Q: The target is the Lipo-like protein from Dyella.

Target sequence: MVNSHRGSGIRVKIRFGLLMFGAVALAGCSWMPHFGKSKPPVQETLMKSLTGEVDFSAVSSLPPDAVLEVTLSDVSRQDAPARVIANDTISPVGASPASFVLTYEPKDLGDGVDFAVSARIHQGGKLLAISDTRVSVLGRSGNAGPVQVVLTPVQ

Starting minibinder: QSEFMKIFKEISDDFEDILEKYGDDKEKLYKNQKKLRKKYKRNLKKNPRLKFIFERYFEFVQELL

Co-folded model of the target and the binder:
Amino acid sequence: MVNSHRGSGIRVKIRFGLLMFGAVALAGCSWMPHFGKSKPPVQETLMKSLTGEVDFSAVSSLPPDAVLEVTLSDVSRQDAPARVIANDTISPVGASPASFVLTYEPKDLGDGVDFAVSARIHQGGKLLAISDTRVSVLGRSGNAGPVQVVLTPVQ
Amino acid sequence: QSEFMKIFKEISDDFEDILEKYGDDKEKLYKNQKKLRKKYKRNLKKNPRLKFIFERYFEFVQELL
């Protein structure tokens, strides 16, 4: 059904990406409003989340002031730097694995088609661990999480 | 599994719920999002990451008002 809604001053779509075991029966299944008239439904979420864990079990003895940074980036263009969409900064790092949440609005994805999650642990300016490979998410991959990212120490 | 993820899911579910129930009633939406801030007051004070997430949802709802 292709409708151009006019007159709606607020285009609000509400559907949060509940990616944990949020496969509850309510997930997007009850999409029923029509032009009936009374009240336009709010159908799509403008806030979404991508969740996962960072496994840094291979990293021994982190300083107490280490910081874990998880980044969602647009990597669609090979000839340009990745564009950061969202991040989660975790300090203190705690024990492996660390849970992360990347919240974003769908509009911030823009015209991107390839997105990735990466992570690193640093202390001040010193890099202590990195993810060796990016994890493809959203876009063409369709991967909506949960995501696992594995770090290796920088030696 | 962690307390952080448990509370995050509760926040996310609560905002989805009030938007589903009150999305077309701005007065009720306003009142109920303020109730959510009270509900999570201690969690937000204790956990800056949860506060950051909560405020993003809260600001999204504010734009609807």

All structures and binding outcomes here are predictions, untested by experiment. What does the binder change R56->Q do?

A: It is predicted to be very damaging. The binder's R56 lies against target M47 and T103 and hydrogen-bonds to T103, including its backbone. With glutamine, no reliable binding arrangement emerges, which suggests that arginine's reach and hydrogen-bond donors matter here.

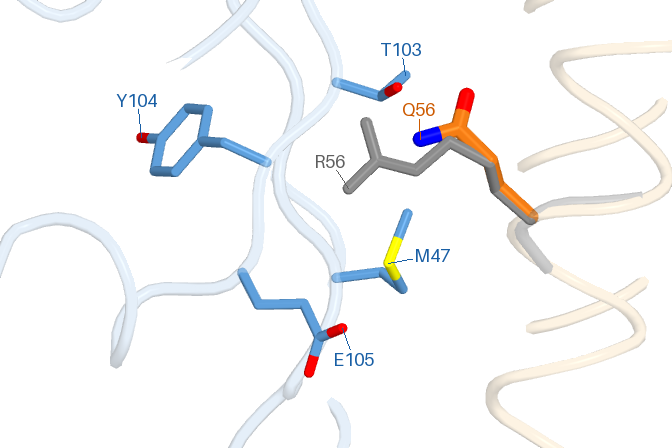
R56->Q overlaid on the earlier pose near target M47 and T103, with the old side chain gray, the new one orange and target residues blue. Only one of the repeated predictions is pictured each time, with dashes for its possible hydrogen bonds; the text goes by what most predictions agree on, which may be fewer bonds.

Q: What about F8->Q in the first helix?

A: Computed binding goes down sharply. The binder's F8 rests on target S49 and V101, and the mutant has no dependable placement. A polar amide is probably a poor substitute for a broad, nonpolar ring on this strand surface.

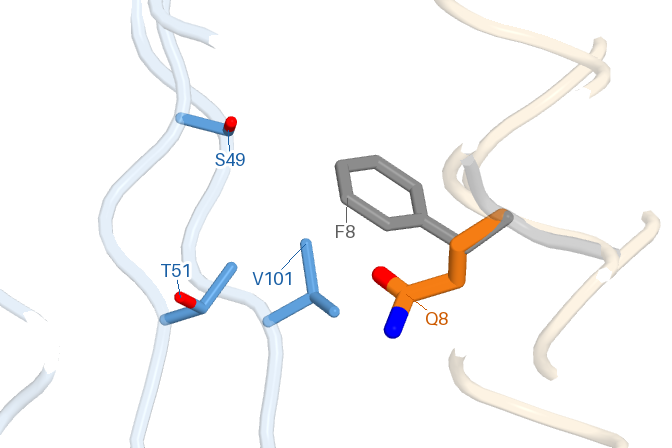
F8->Q overlaid on the earlier pose, beside target S49, T51 and V101.

Q: How does F60->L in the third helix fare?

A: It is predicted to be tolerated, with no real gain, so the baseline stays. Phenylalanine touches target M47, while leucine, in a shifted pose, also meets L46 and E105. The aromatic ring appears dispensable.

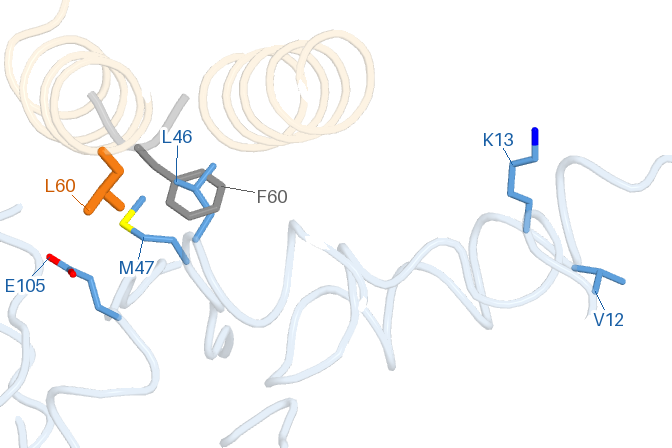
F60->L with target L46, M47 and E105.

Q: And R49->K, in the same helix?

A: This is predicted to be very harmful. The binder's R49 forms a salt bridge with target D88, leans on I90 and hydrogen-bonds to the backbone of S99. The lysine mutant finds no trustworthy pose despite keeping the charge, so arginine's branched tip is probably needed to serve these partners together.

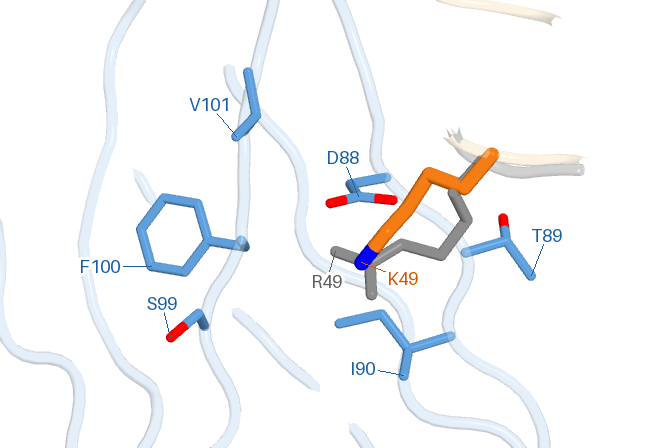
R49->K overlaid on the earlier pose, near target D88, I90 and S99.

Q: What happens with S12->K in the first helix?

A: Computed binding goes up, and this mutant becomes the baseline. Serine has no consistent target contact, and lysine only grazes target S49. The pose shifts and binder Q1 settles against target A98, but these small differences do not clearly explain the gain.

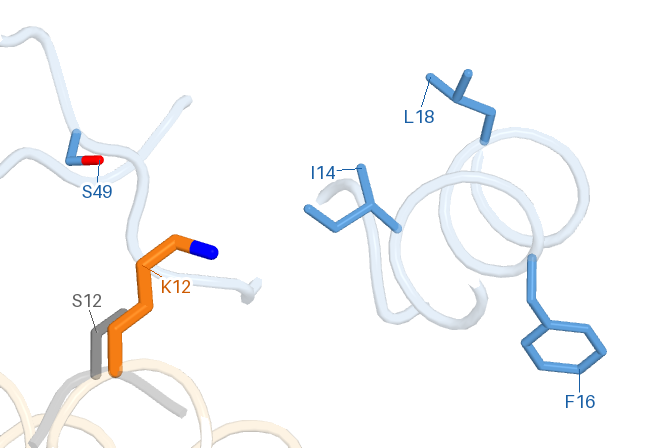
S12->K with target S49, I14, F16 and L18.

Q: What does R56->Q do with K12 in place?

A: Again the change is predicted to be severely damaging, and it is dropped. In this baseline, arginine still touches target M47 and hydrogen-bonds to T103, and glutamine again leaves the binder without a credible pose. The dependence on R56 seems to persist.

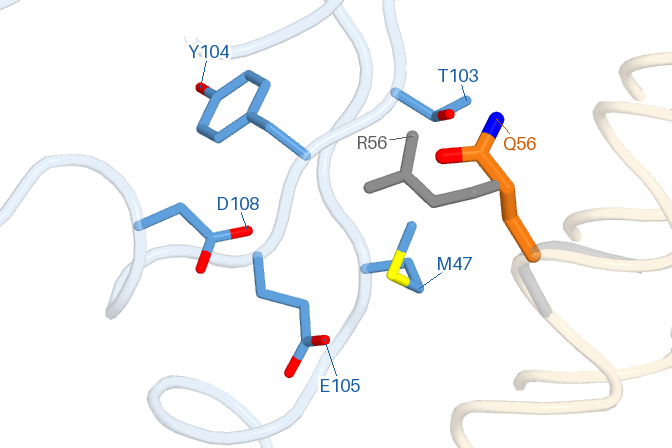
R56->Q overlaid on the earlier pose, near target M47, T103 and E105.

Q: What comes of F60->N?

A: It is predicted to be advantageous and joins the baseline. Here phenylalanine lies against target T45, L46, M47 and E105. Asparagine stays against L46 and M47 and adds hydrogen bonds to the backbone of T45 and M47. Neither phenylalanine nor leucine has a side chain that can make such bonds, which may explain the gain.

As the pose adjusts, binder F8, L19 and R56 pick up target T51, V42 and T103, respectively, while binder Q1 leaves A98 and S99.

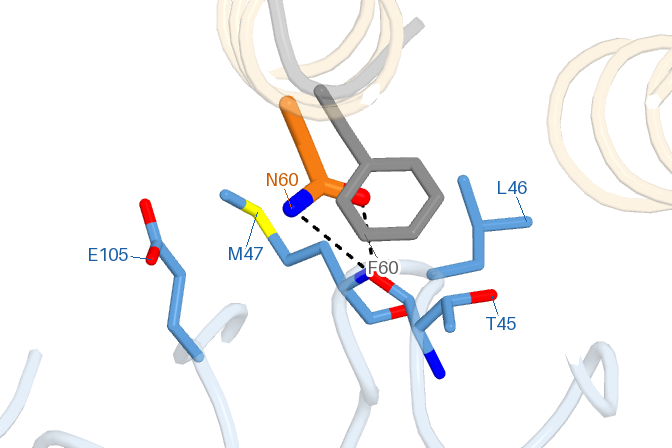
F60->N with target T45, L46, M47 and E105.

Q: How about K9->F together with E63->Q?

A: The pair is predicted to be helpful, and both changes are kept. Binder K9 has no lasting contact, and phenylalanine merely brushes target T51. Binder E63 sits near the similarly negative target E105, whereas glutamine hydrogen-bonds to it. Relieving that repulsion is a plausible benefit, though neither change can be credited alone.

In the shifted pose, binder Q1 bonds to the target's S99 backbone, binder L64 moves from target T45 to V42, and binder R56 loses its packing against T103.

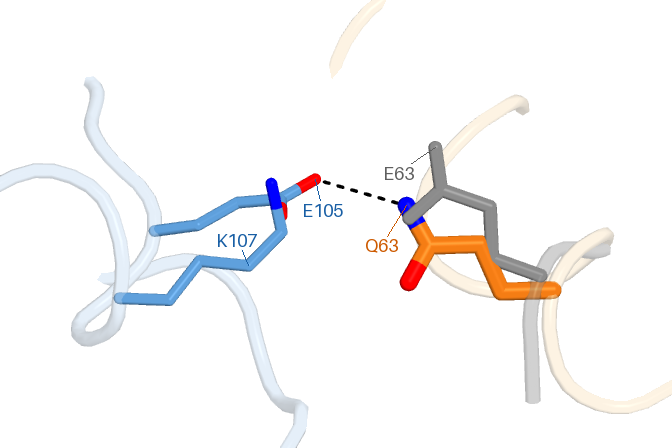
E63->Q with target E105 and K107.

Q: What is the effect of Q1->R with L64->H?

A: Computed binding goes down, so neither is kept. Binder Q1, in the opening loop, touches target A98 and S99 and bonds to the S99 backbone, while arginine makes no stable contact. Histidine gives up leucine's nonpolar contact with target V42 to touch and hydrogen-bond to T45. Binder Q63 also loses its bond to target E105. Either change, or both, could be responsible.

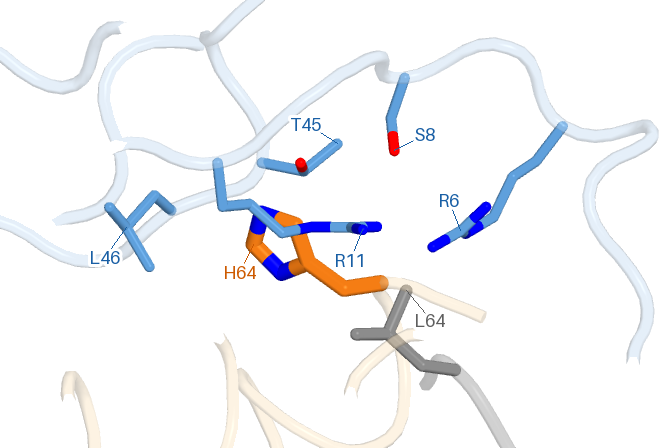
L64->H near target T45 and L46, with the old binder overlaid on the new pose.

Q: What does F58->K do in the third helix?

A: It is predicted to be harmless but no improvement, and the baseline stands. Neither side chain engages the target consistently, which may explain the tolerance. The pose does move: binder E59 approaches target E105, and binder L19, I53 and N60 lose their links to target V42, T103 and T45, respectively, at little apparent cost.

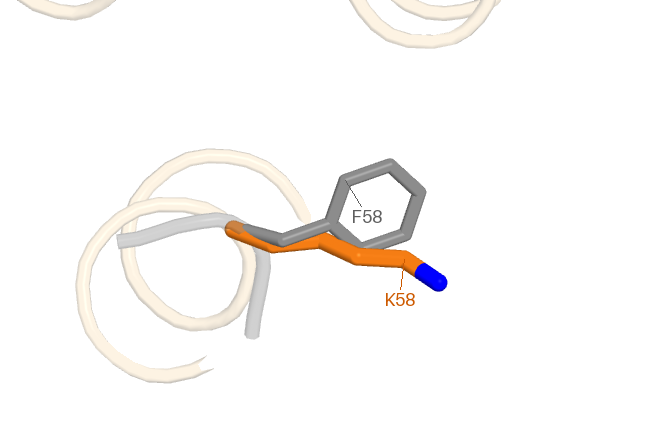
F58->K, with the old binder overlaid on the new pose and no target residue near enough to show.

Q: And E16->S in the first helix?

A: Computed binding stays about level, so E16 remains. Glutamate rests on target L46, whereas serine only skims V42 and L46. Binder Y57 now meets L46, binder L64 trades target V42 for T45, and binder Q63 loses its bond to E105. These exchanges may roughly cancel.

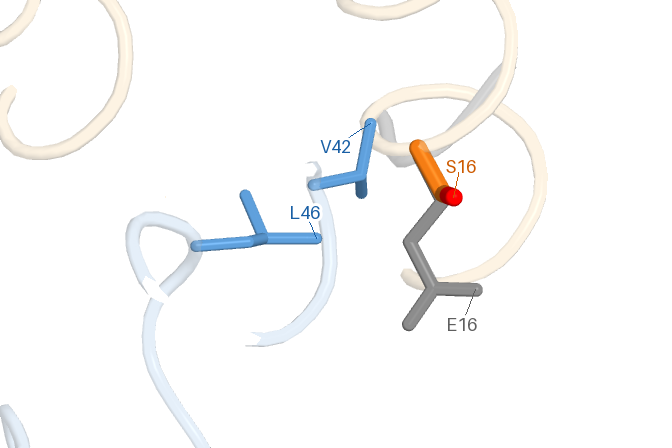
E16->S with target V42 and L46.

Q: What about F8->Y combined with L64->Y?

A: Together they are predicted to be highly damaging and are discarded. Binder Y8 keeps phenylalanine's contacts with target T51 and V101 but hydrogen-bonds to S49 instead of packing against it. Binder Y64 touches target V42, as leucine does.

The pose shifts, bringing binder Y57 onto target T103 but separating binder L19 from V42 and binder Q63 from E105. The larger side chains may fit poorly, but the blame cannot be assigned to either.

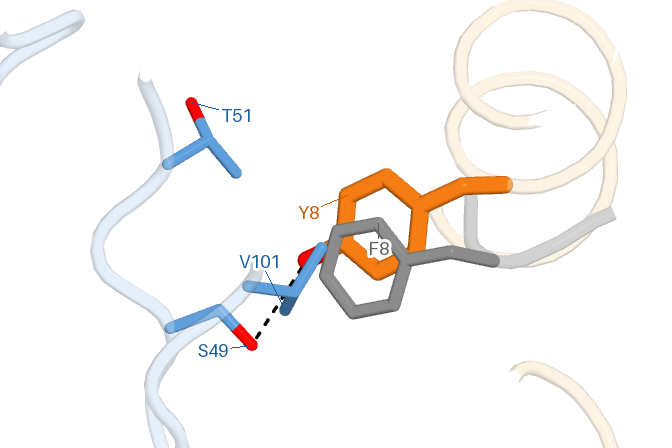
F8->Y with target S49, T51 and V101.

Q: How does L19->I in the first helix turn out?

A: It is predicted to be helpful and enters the baseline. Leucine lies against target V42 and L46, while isoleucine only grazes L46, so the benefit probably comes indirectly, through the shifted pose. Binder R56 regains its packing on target T103 and forms a salt bridge with E105, and binder Y57 hydrogen-bonds to target S49.

These gains seem to outweigh the loss of binder I53's contact with T103 and of the bonds from binder Q1 and N60 to the target backbone at S99 and T45.

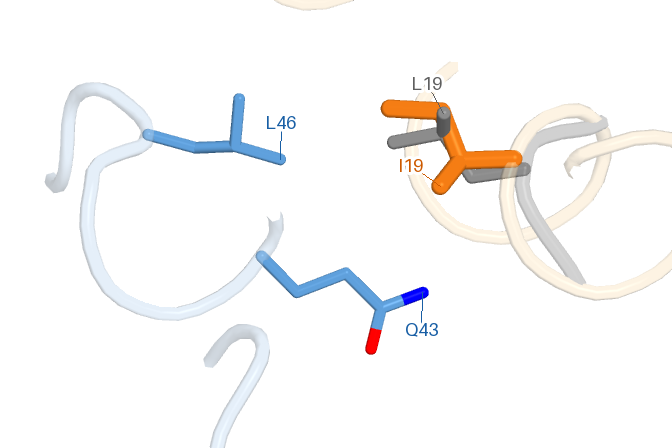
L19->I near target Q43 and L46, with the old binder overlaid on the new pose.

Q: What follows from E16->D?

A: Computed binding falls steeply, and the change is left out. In this baseline, neither residue holds a target contact. The pose moves, and binder F8 loses target S49 while binder R56 loses its packing on T103 and its salt bridge with E105. Binder Y57 gains a bond to the S49 backbone, and binder L64 meets T45. The contacts do not reveal why aspartate causes this, given that serine is tolerated in the earlier baseline.

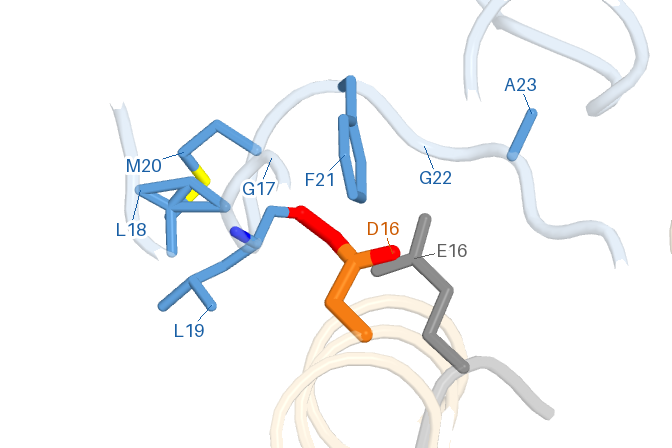
E16->D with the target stretch from G17 to A23.

Q: What about Y57->F in the third helix?

A: This is predicted to be harmful, so tyrosine stays. Both rings rest on target M47, but phenylalanine lacks the hydroxyl that bonds to target S49. That bond may help hold the pose: in the mutant, binder F8 leaves target T51, and binder R56 loses its T103 packing and E105 salt bridge. New hydrogen bonds from binder R56 and N60 apparently do not compensate.

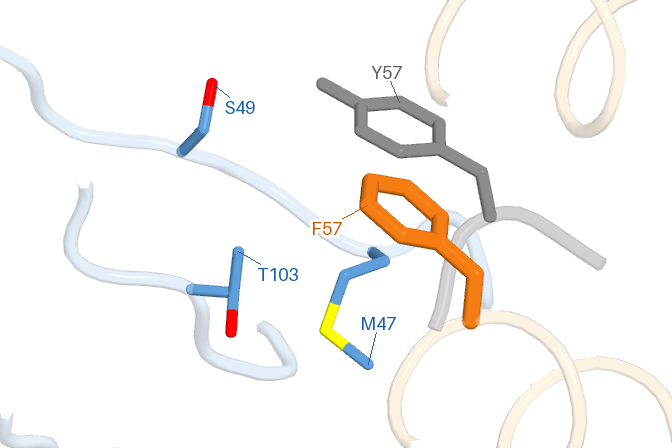
Y57->F with target M47, S49 and T103.

Q: And F8->S with Q63->I?

A: Computed binding drops heavily, and the pair is not adopted. The binder takes a different pose, where S8 touches and hydrogen-bonds to target T51 but lacks phenylalanine's contacts with S49 and V101. At binder position 63, both side chains lie against target L46. Losing the ring is the likelier cause, given F8->Q, though this mutant cannot separate the changes.

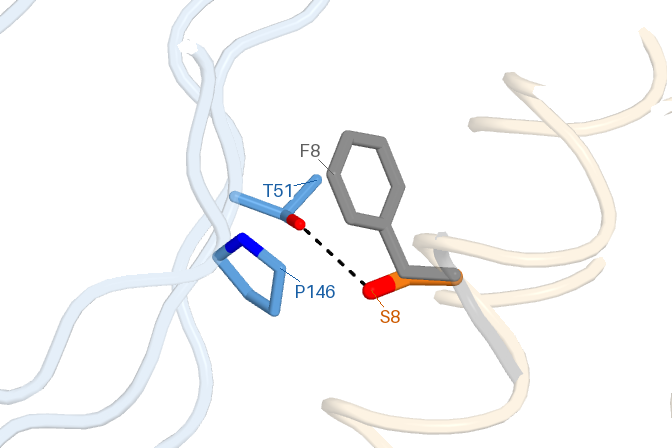
F8->S near target T51 and P146, with the old binder overlaid on the new pose.

Q: Which design comes out best overall?

A: The one carrying K9->F, S12->K, L19->I, F60->N and E63->Q. Its interface is confidently modelled, and its predicted binding is far better than the starting design's.

Final sequence: QSEFMKIFFEIKDDFEDIIEKYGDDKEKLYKNQKKLRKKYKRNLKKNPRLKFIFERYFENVQQLL

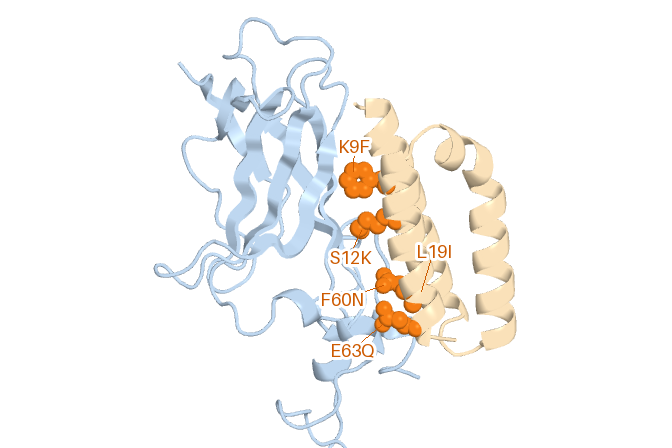
The whole final complex, with the target pale blue, the binder pale orange and side chains that differ from the start as orange spheres.

Q: What does this target want from a binder?

A: The predictions favor nonpolar cover for the strand surface around target V101, supplied by binder F4, M5, F8 and I53, although only F8 among these is varied. They favor arginine at binder position 49, reaching target D88 and the S99 backbone, and at 56, reaching T103 and E105.

Around target M47, they favor tyrosine at binder position 57, whose hydroxyl reaches target S49, and a small amide at 60 that can bond to the backbone. Neutral glutamine at 63 and isoleucine at 19 belong to the best design, though the first is supported only as part of a pair and the second seems to act indirectly.

The predictions argue against replacing F8 with a polar residue, shortening either arginine, removing the Y57 hydroxyl or placing aspartate at binder position 16. Even chemically similar replacements can shift the whole modelled interface.